# Mutating a nanobody against a bacterial helix-turn-helix protein

The target is a bacterial helix-turn-helix type 11 domain-containing protein.

Target sequence: MELESSEKSSEKIQSLMRRNPLATIQEMATDLGVSTRAIEKQIAKLKEAGQITRIGPDKGGHWKVMASPKKI

Starting nanobody, numbered sequentially along the chain: QVQLQESGGGLEQPGGSLRLSCATSGVIFSSVHIGWYRQAPGKQRELVATFLRSGGILYADFVEGRFTISRDNAKNTVYLQMNGLRPEDTAVYYCHALREYGGYSGSKTYWGQGTQVTVSS

Here is the predicted structure of the unmutated complex.
């Protein structure tokens, strides 16, 4: 597939959110060594795919990684 | 301005108990998420328990009802009561505050220096 590093970044974001449901956009960007805009784009794709969701409001809420997407 | 100081760590046997304290200054509890993270040797830092700014509490799944977060607003102190300790709970435990300030786009994260918890077999 044309975006192999994008898939690795997606898994890193999900792993980070599992460890830290309070992770900020800035913390994710720093940890992955990318821009905050790149993190926002990855989050939008993960939400659209049903792989993550936000529990509660943007301010005061937290991330949840959805259980067990189909591997195939 | 914001200061977080952990205490109460130590050495325990499996099944034992410890109570961690986080003395805070410069923090308004209703304006932050505040709670506990831990980092075991060779692992990444992970949430243990936190008060959410929204007023609820979030526990990591591995806690399994063994730990209880609490706070004393008059003493500006957050606690973690740890019961049923296991060797895998061995880690440095950090007090953590997240201030989402400057409207909805700003945030600031604060960490204490940590307190060591060691659970031997």
């Amino acid at each position: 597939m044309e975006l192999e590093s994008s898939e690795k970044s997606s898994e890193k974001i999900q792993s980070l959110m599992r460890r830290n449901p309070l992770a900020t956009i800035q913390e994710m960007a720093t940890d992955l060594g990318v821009s905050t805009r790149a993190i926002e784009k990855q989050i939008a794709k993960l939400k659209e795919a049903g792989q993550i969701t936000r529990i509660g409001p943007d301010k005061g809420g937290h991330w949840k990684v959805m259980a067990s997407p189909k591997k195939i | 301005q914001v200061q977080l100081q952990e205490s109460g760590g130590g050495l325990e046997q499996p099944g034992g108990s410890l109570r961690l304290s986080c003395a805070t200054s410069g923090v308004i509890f209703s304006s932050v998420h505040i709670g506990w993270y831990r980092q075991a040797p060779g692992k990444q830092r992970e949430l243990v328990a936190t008060f959410l700014r929204s007023g609820g509490i979030l526990y990591a799944d591995f806690v399994e009802g063994r730990f209880t977060i609490s706070r004393d607003n008059a003493k500006n102190t957050v606690y973690l009561q740890m019961n049923g300790l296991r060797p895998e709970d061995t880690a440095v435990y950090y007090c953590h505050a997240l201030r989402e300030y400057g409207g909805y786009s700003g945030s600031k994260t604060y960490w204490g220096q940590g307190t060591q918890v060691t659970v031997s077999s």

All structures and changes in binding described here come from computation, not from measurement.

1. What does L58H in CDR2 do to the starting design, our first parent? It is expected to reduce affinity. The binder's Leu58 rests against target Pro21 and His62, whereas histidine only grazes them. A polar ring probably fills this spot less well than leucine.

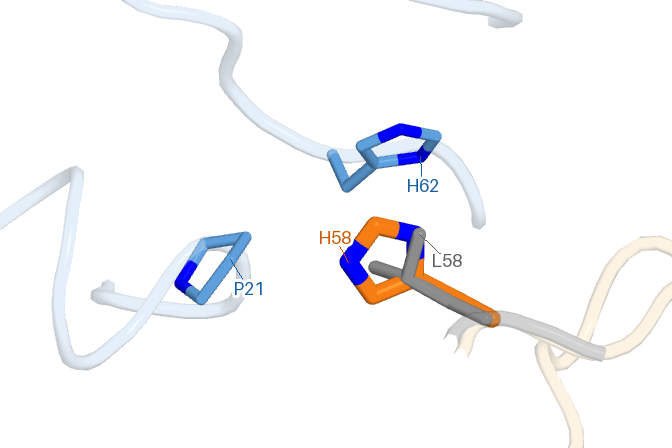
L58H beside target Pro21 and His62, with the old side chain in gray, the new one in orange and target residues in blue. Throughout, dashed lines are the polar contacts of just the one model drawn; only those that persist from model to model count as bonds in the text.

2. How does H33N+E100Q, in CDR1 and CDR3, fare? This mutant is predicted to bind worse. The smaller Asn33 keeps target Leu22 but loses Gly60, while Gln100 adds a hydrogen bond to the backbone of target Asp58. The loss may outweigh the gain, though this pair cannot separate them.

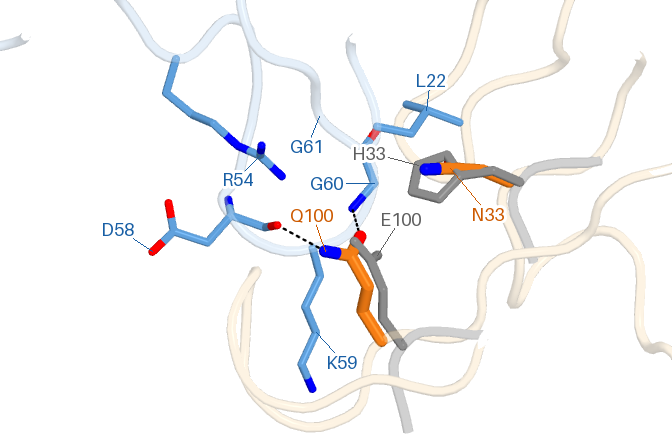
H33N+E100Q with target Leu22, Asp58, Lys59 and Gly60.

3. What happens with L58F? Predicted binding is worse. Phenylalanine still lies against target Pro21 and His62, and the binder gains contacts elsewhere, so the contacts do not explain the drop.

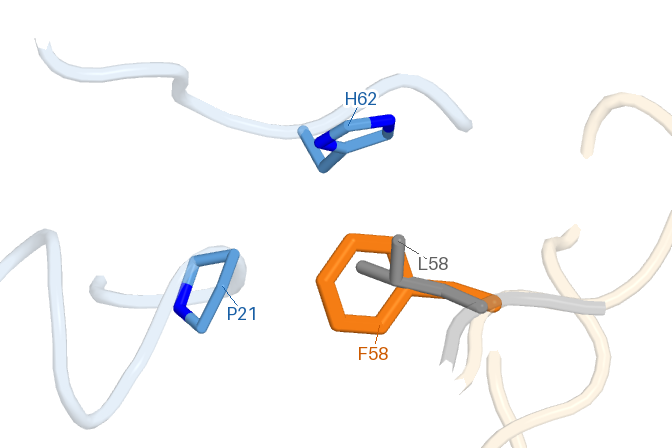
L58F with target Pro21 and His62.

4. What follows from R53D+S54T in CDR2? The pair is expected to reduce affinity. Asp53 replaces a like-charge encounter with target Lys59 by a salt bridge, and Thr54, like serine, only brushes target Gly60. Arginine's packing against Lys59 disappears, however, and may matter more than charge.

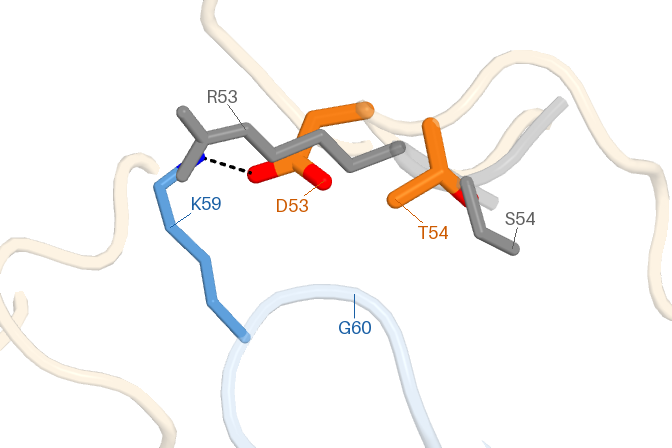
R53D+S54T with target Lys59 and Gly60.

5. How does S54G+L58F compare with the parent? It is predicted to bind worse. Gly54 makes a backbone hydrogen bond with target Gly60, and Phe58 stays against target Pro21 and His62. L58F was unfavorable alone, and the glycine does not rescue it.

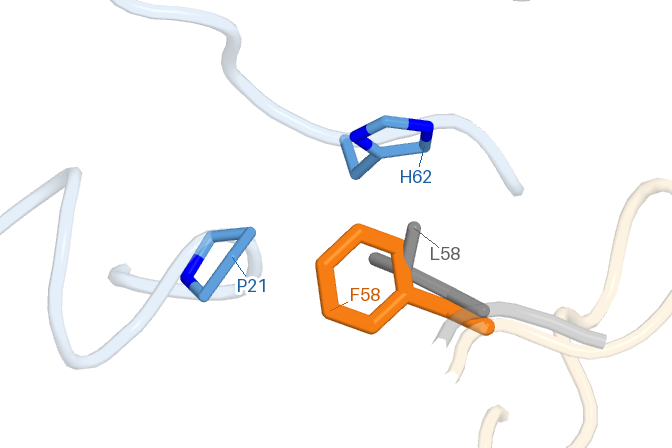
The L58F mutation of this pair, with target Pro21 and His62.

6. What is the effect of S105K in CDR3? It is expected to enhance affinity, and the mutant becomes the parent. Ser105 has no lasting contact, while lysine just reaches target Ile25 and Glu40. Attraction to the glutamate may help, but such faint contact is thin evidence.

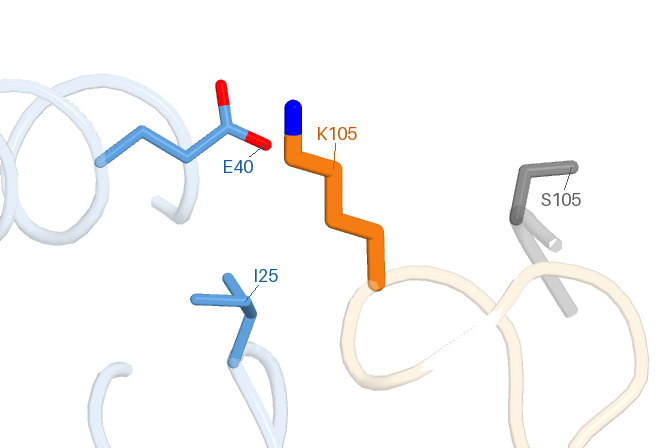
S105K with target Ile25 and Glu40, the old binder laid onto the new pose.

7. What about L52I+L98P, in CDR2 and CDR3? The mutant is predicted to bind far worse and cannot be placed reliably on the target. In the parent, Leu52 skims target Leu22, Gly60 and His62, and Leu98 leans on target Thr24. Proline may distort the base of CDR3, but neither mutation is tested alone.

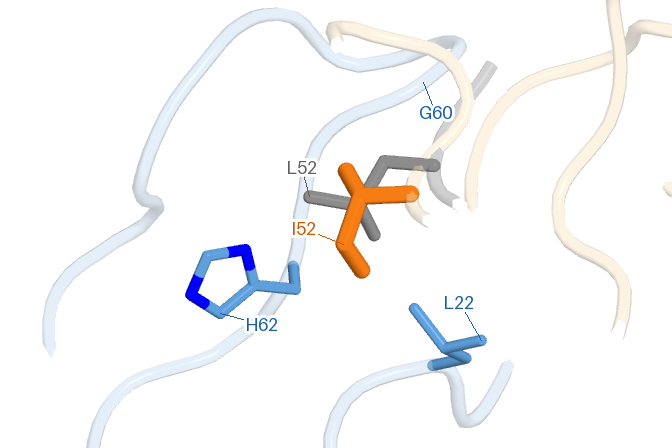
L52I with target Leu22, Gly60 and His62.

8. Does S30R in CDR1 change anything? Predicted affinity is essentially unchanged, so the parent stays. Neither serine nor arginine makes steady contact with the target here.

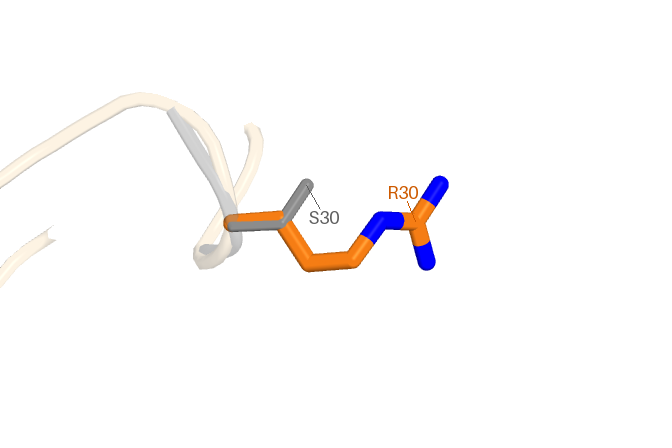
S30R, with no target residue close enough to draw.

9. Where does L58I lead? It is expected to reduce affinity. Isoleucine keeps target His62 but loses Pro21, and the binder's Ser54 lets go of target Gly60. As isoleucine is leucine's isomer, shape seems to count here beyond hydrophobicity.

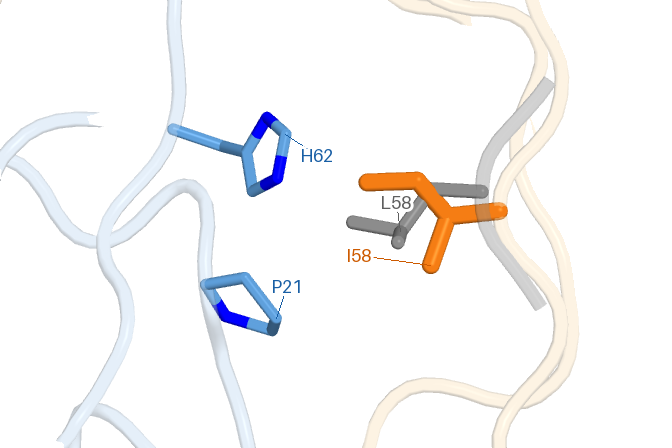
L58I with target Pro21 and His62.

10. How does G103K in CDR3 turn out? The mutant is predicted to bind worse. Gly103 lightly touches target Asp58 and Lys59, whereas lysine finds no stable partner. The loop may need glycine's flexibility.

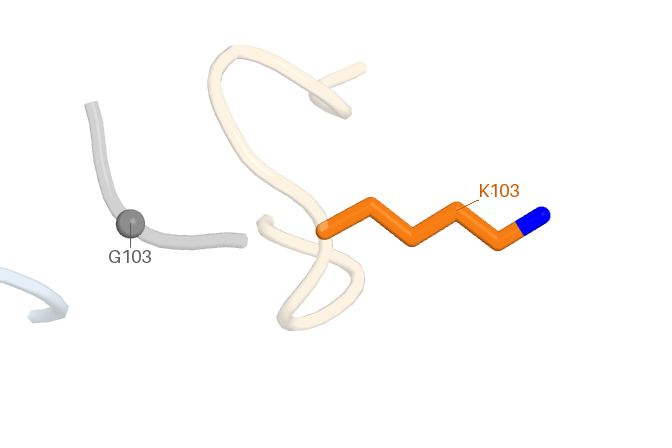
G103K, the old binder laid onto the new pose, with no target residue near enough to draw.

11. What comes of L58N+E100L+Y104F, spanning CDR2 and CDR3? A large loss of affinity is expected, and no dependable binding arrangement emerges. Besides replacing Leu58, the mutant removes the carboxylate of Glu100, which in the parent pairs with target Arg54 and bonds to the Gly60 backbone. It also strips the hydroxyl from Tyr104, which nestles among target Ile25, Arg54, Asp58 and Trp63. Any of these could contribute.

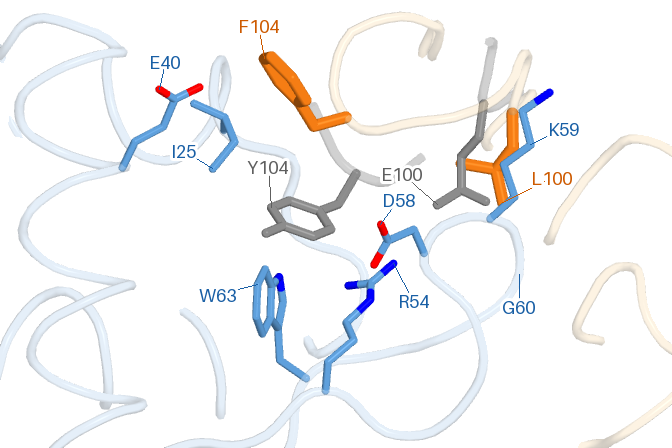
E100L and Y104F with target Ile25, Arg54, Asp58, Gly60 and Trp63, the mutant laid onto the parent's pose.

12. What does H33Y+R53L+S107G, one mutation in each CDR, do? It is predicted to bind far better and becomes the parent. Tyr33 keeps histidine's contacts with target Leu22 and Gly60, extends to Gly61, and hydrogen-bonds to the backbone of both glycines. Leu53 lies against target Lys59 and Gly60 without arginine's like charge. Gly107 only skims target Thr24 and Gln26. Elsewhere, the binder's Lys105 gains backbone bonds to target Ile25 and Gln26, while its Ser54 loses Gly60. The added bonds and relieved repulsion plausibly help, but the credit belongs to the set.

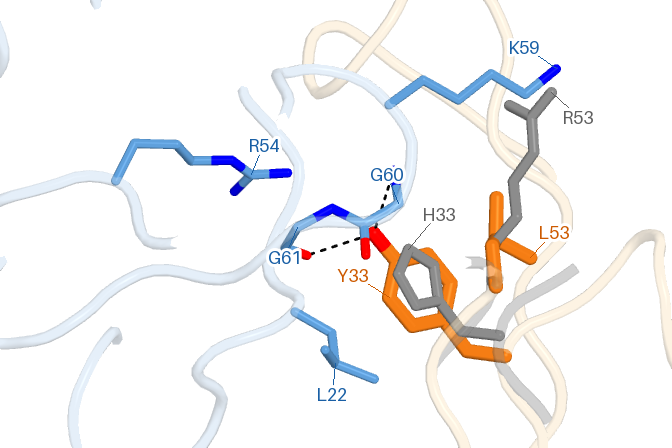
H33Y and R53L with target Leu22, Lys59, Gly60 and Gly61.

13. How does L52Y+Y104N, in CDR2 and CDR3, perform? It is expected to reduce affinity sharply. Tyr52 adds a hydrogen bond to target His62. Asn104, however, loses tyrosine's packing with target Ile25 and Trp63 and its backbone bond to Asp58. The missing ring is a likely cause, although Tyr52 may share the blame.

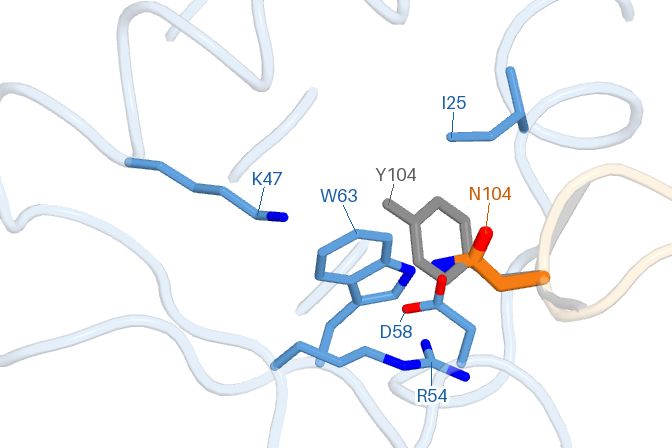
Y104N with target Ile25, Arg54, Asp58 and Trp63.

14. What results from L53R+G103R, also in CDR2 and CDR3? Predicted binding is worse. Arg53 again brings positive charge near target Lys59 and gives up Gly60. Arg103 meets target Asp58, but the binder's Tyr104 loses its backbone bond to that residue. Both repulsion and a disturbed loop could be involved.

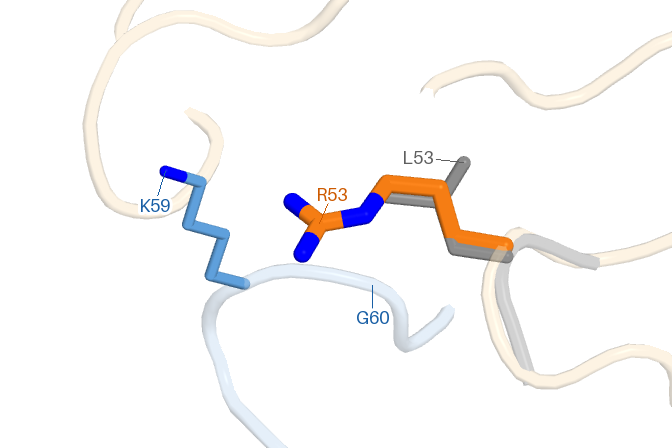
L53R with target Lys59 and Gly60.

15. What happens with Y33W+L53F+L58M, in CDR1 and CDR2? The mutant is predicted to bind far worse, with no trustworthy placement on the target. It replaces residues that cover target Pro21, Leu22 and the stretch from Lys59 to His62. The larger rings may crowd this surface, though no contacts are available to check.

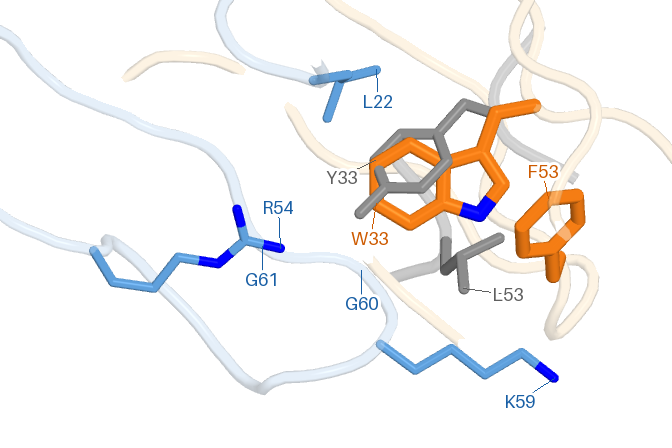
Y33W and L53F with target Leu22, Lys59, Gly60 and Gly61.

16. Does T109N in CDR3 matter? It is expected to leave affinity about the same, and the parent is kept. Asparagine hydrogen-bonds to target Glu27 just as threonine does. The binder's Leu98 loses target Thr24 at no evident cost.

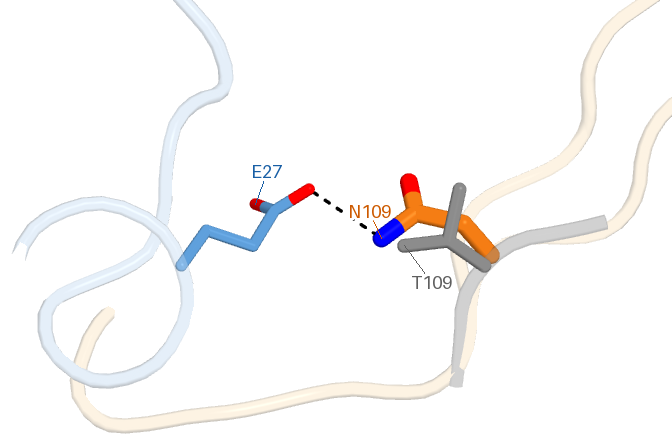
T109N with target Glu27.

17. And E100Q+T109N, both in CDR3? This pair is expected to enhance affinity, making it the new parent. Gln100 gives up the salt bridge to target Arg54, keeps Lys59 and Gly60, and adds a hydrogen bond to the Asp58 backbone. Asn109 still bonds to target Glu27. Since T109N alone was neutral, the gain probably comes from glutamine, whose amide can donate hydrogen bonds as glutamate cannot. That also casts suspicion on H33N in mutant 2, albeit with a different parent.

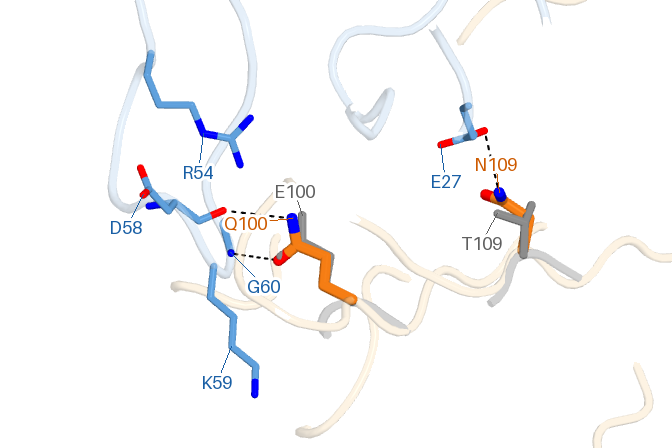
E100Q+T109N with target Glu27, Arg54, Asp58, Lys59 and Gly60.

18. How does Y33N+L52F+G103A, touching all three CDRs, compare? It is predicted to bind far worse. Asn33 retains target Leu22 and a bond to the Gly60 backbone, but loses Gly61 and the packing against Gly60. Phe52 keeps target His62, and Ala103 gains contacts with target Arg54, Asp58 and Trp63. The binder's Leu53 and Gln100 both leave target Lys59. Weaker coverage of this target loop may be responsible, though no mutation is isolated.

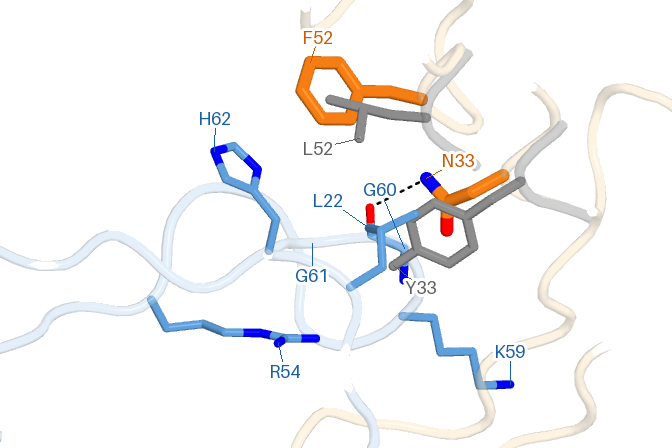
Y33N and L52F with target Leu22, Gly60, Gly61 and His62.

19. What does Y33W in CDR1 do by itself? It is expected to reduce affinity greatly. Tryptophan still touches target Leu22 and Gly60, but loses Gly61 and tyrosine's hydrogen bonds to the glycine backbones. The binder's Thr50 also loses Leu22. An aromatic ring alone seems insufficient, with tyrosine's size and hydroxyl the likely advantages.

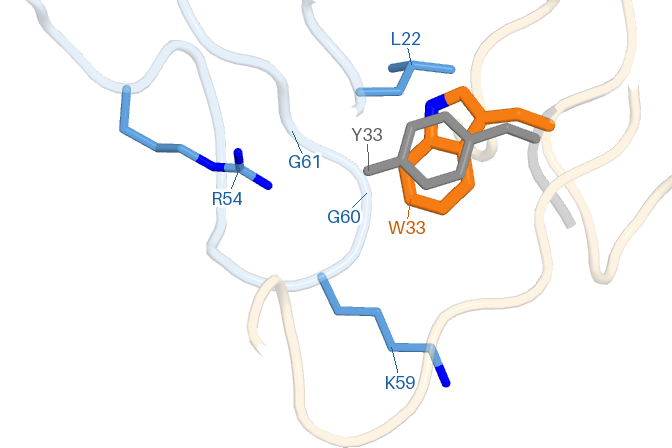
Y33W with target Leu22, Gly60 and Gly61.

The best design overall is mutant 17, which carries H33Y+R53L+E100Q+S105K+S107G+T109N. It is predicted to bind far better than the starting nanobody, and its interface is modelled with confidence.

Final sequence: QVQLQESGGGLEQPGGSLRLSCATSGVIFSSVYIGWYRQAPGKQRELVATFLLSGGILYADFVEGRFTISRDNAKNTVYLQMNGLRPEDTAVYYCHALRQYGGYKGGKNYWGQGTQVTVSS

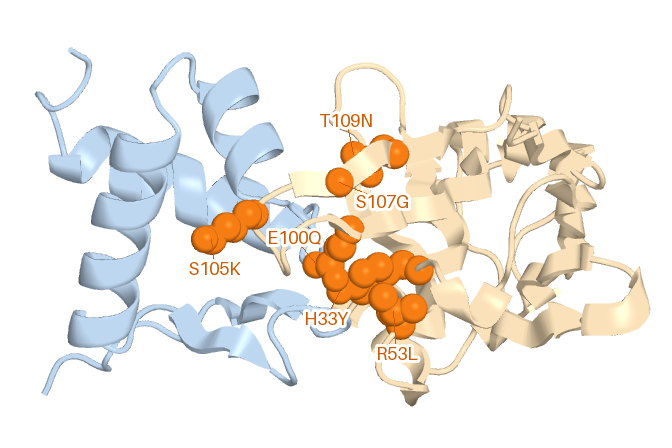
The final complex, with the target in pale blue, the binder in pale orange and side chains that differ from the start as orange spheres.

What does this target want from a binder? The predictions favor close packing and backbone hydrogen bonds along its loop from Asp58 to His62. On the binder, that means tyrosine at 33 to reach target Gly60 and Gly61, an uncharged leucine at 53 beside target Lys59, and glutamine at 100. Leucine is preferred at 58, against target Pro21 and His62, and every mutant replacing Leu52 fares poorly, though always with other mutations present.

In CDR3, the predictions favor Tyr104 among target Ile25, Arg54, Asp58 and Trp63, flanked by Gly103 and Lys105. Either threonine or asparagine at 109 serves target Glu27. The framework residues Tyr37, Gln44, Glu46 and Leu47 hold target Arg19 to Pro21 in both the starting and final models, but are never varied.

The predictions argue against tryptophan at 33 and lysine at 103. With less certainty, they also disfavor asparagine at 33 or 104, charge at 53 and proline at 98. On this surface, a new salt bridge or extra contact is no guarantee of better predicted binding.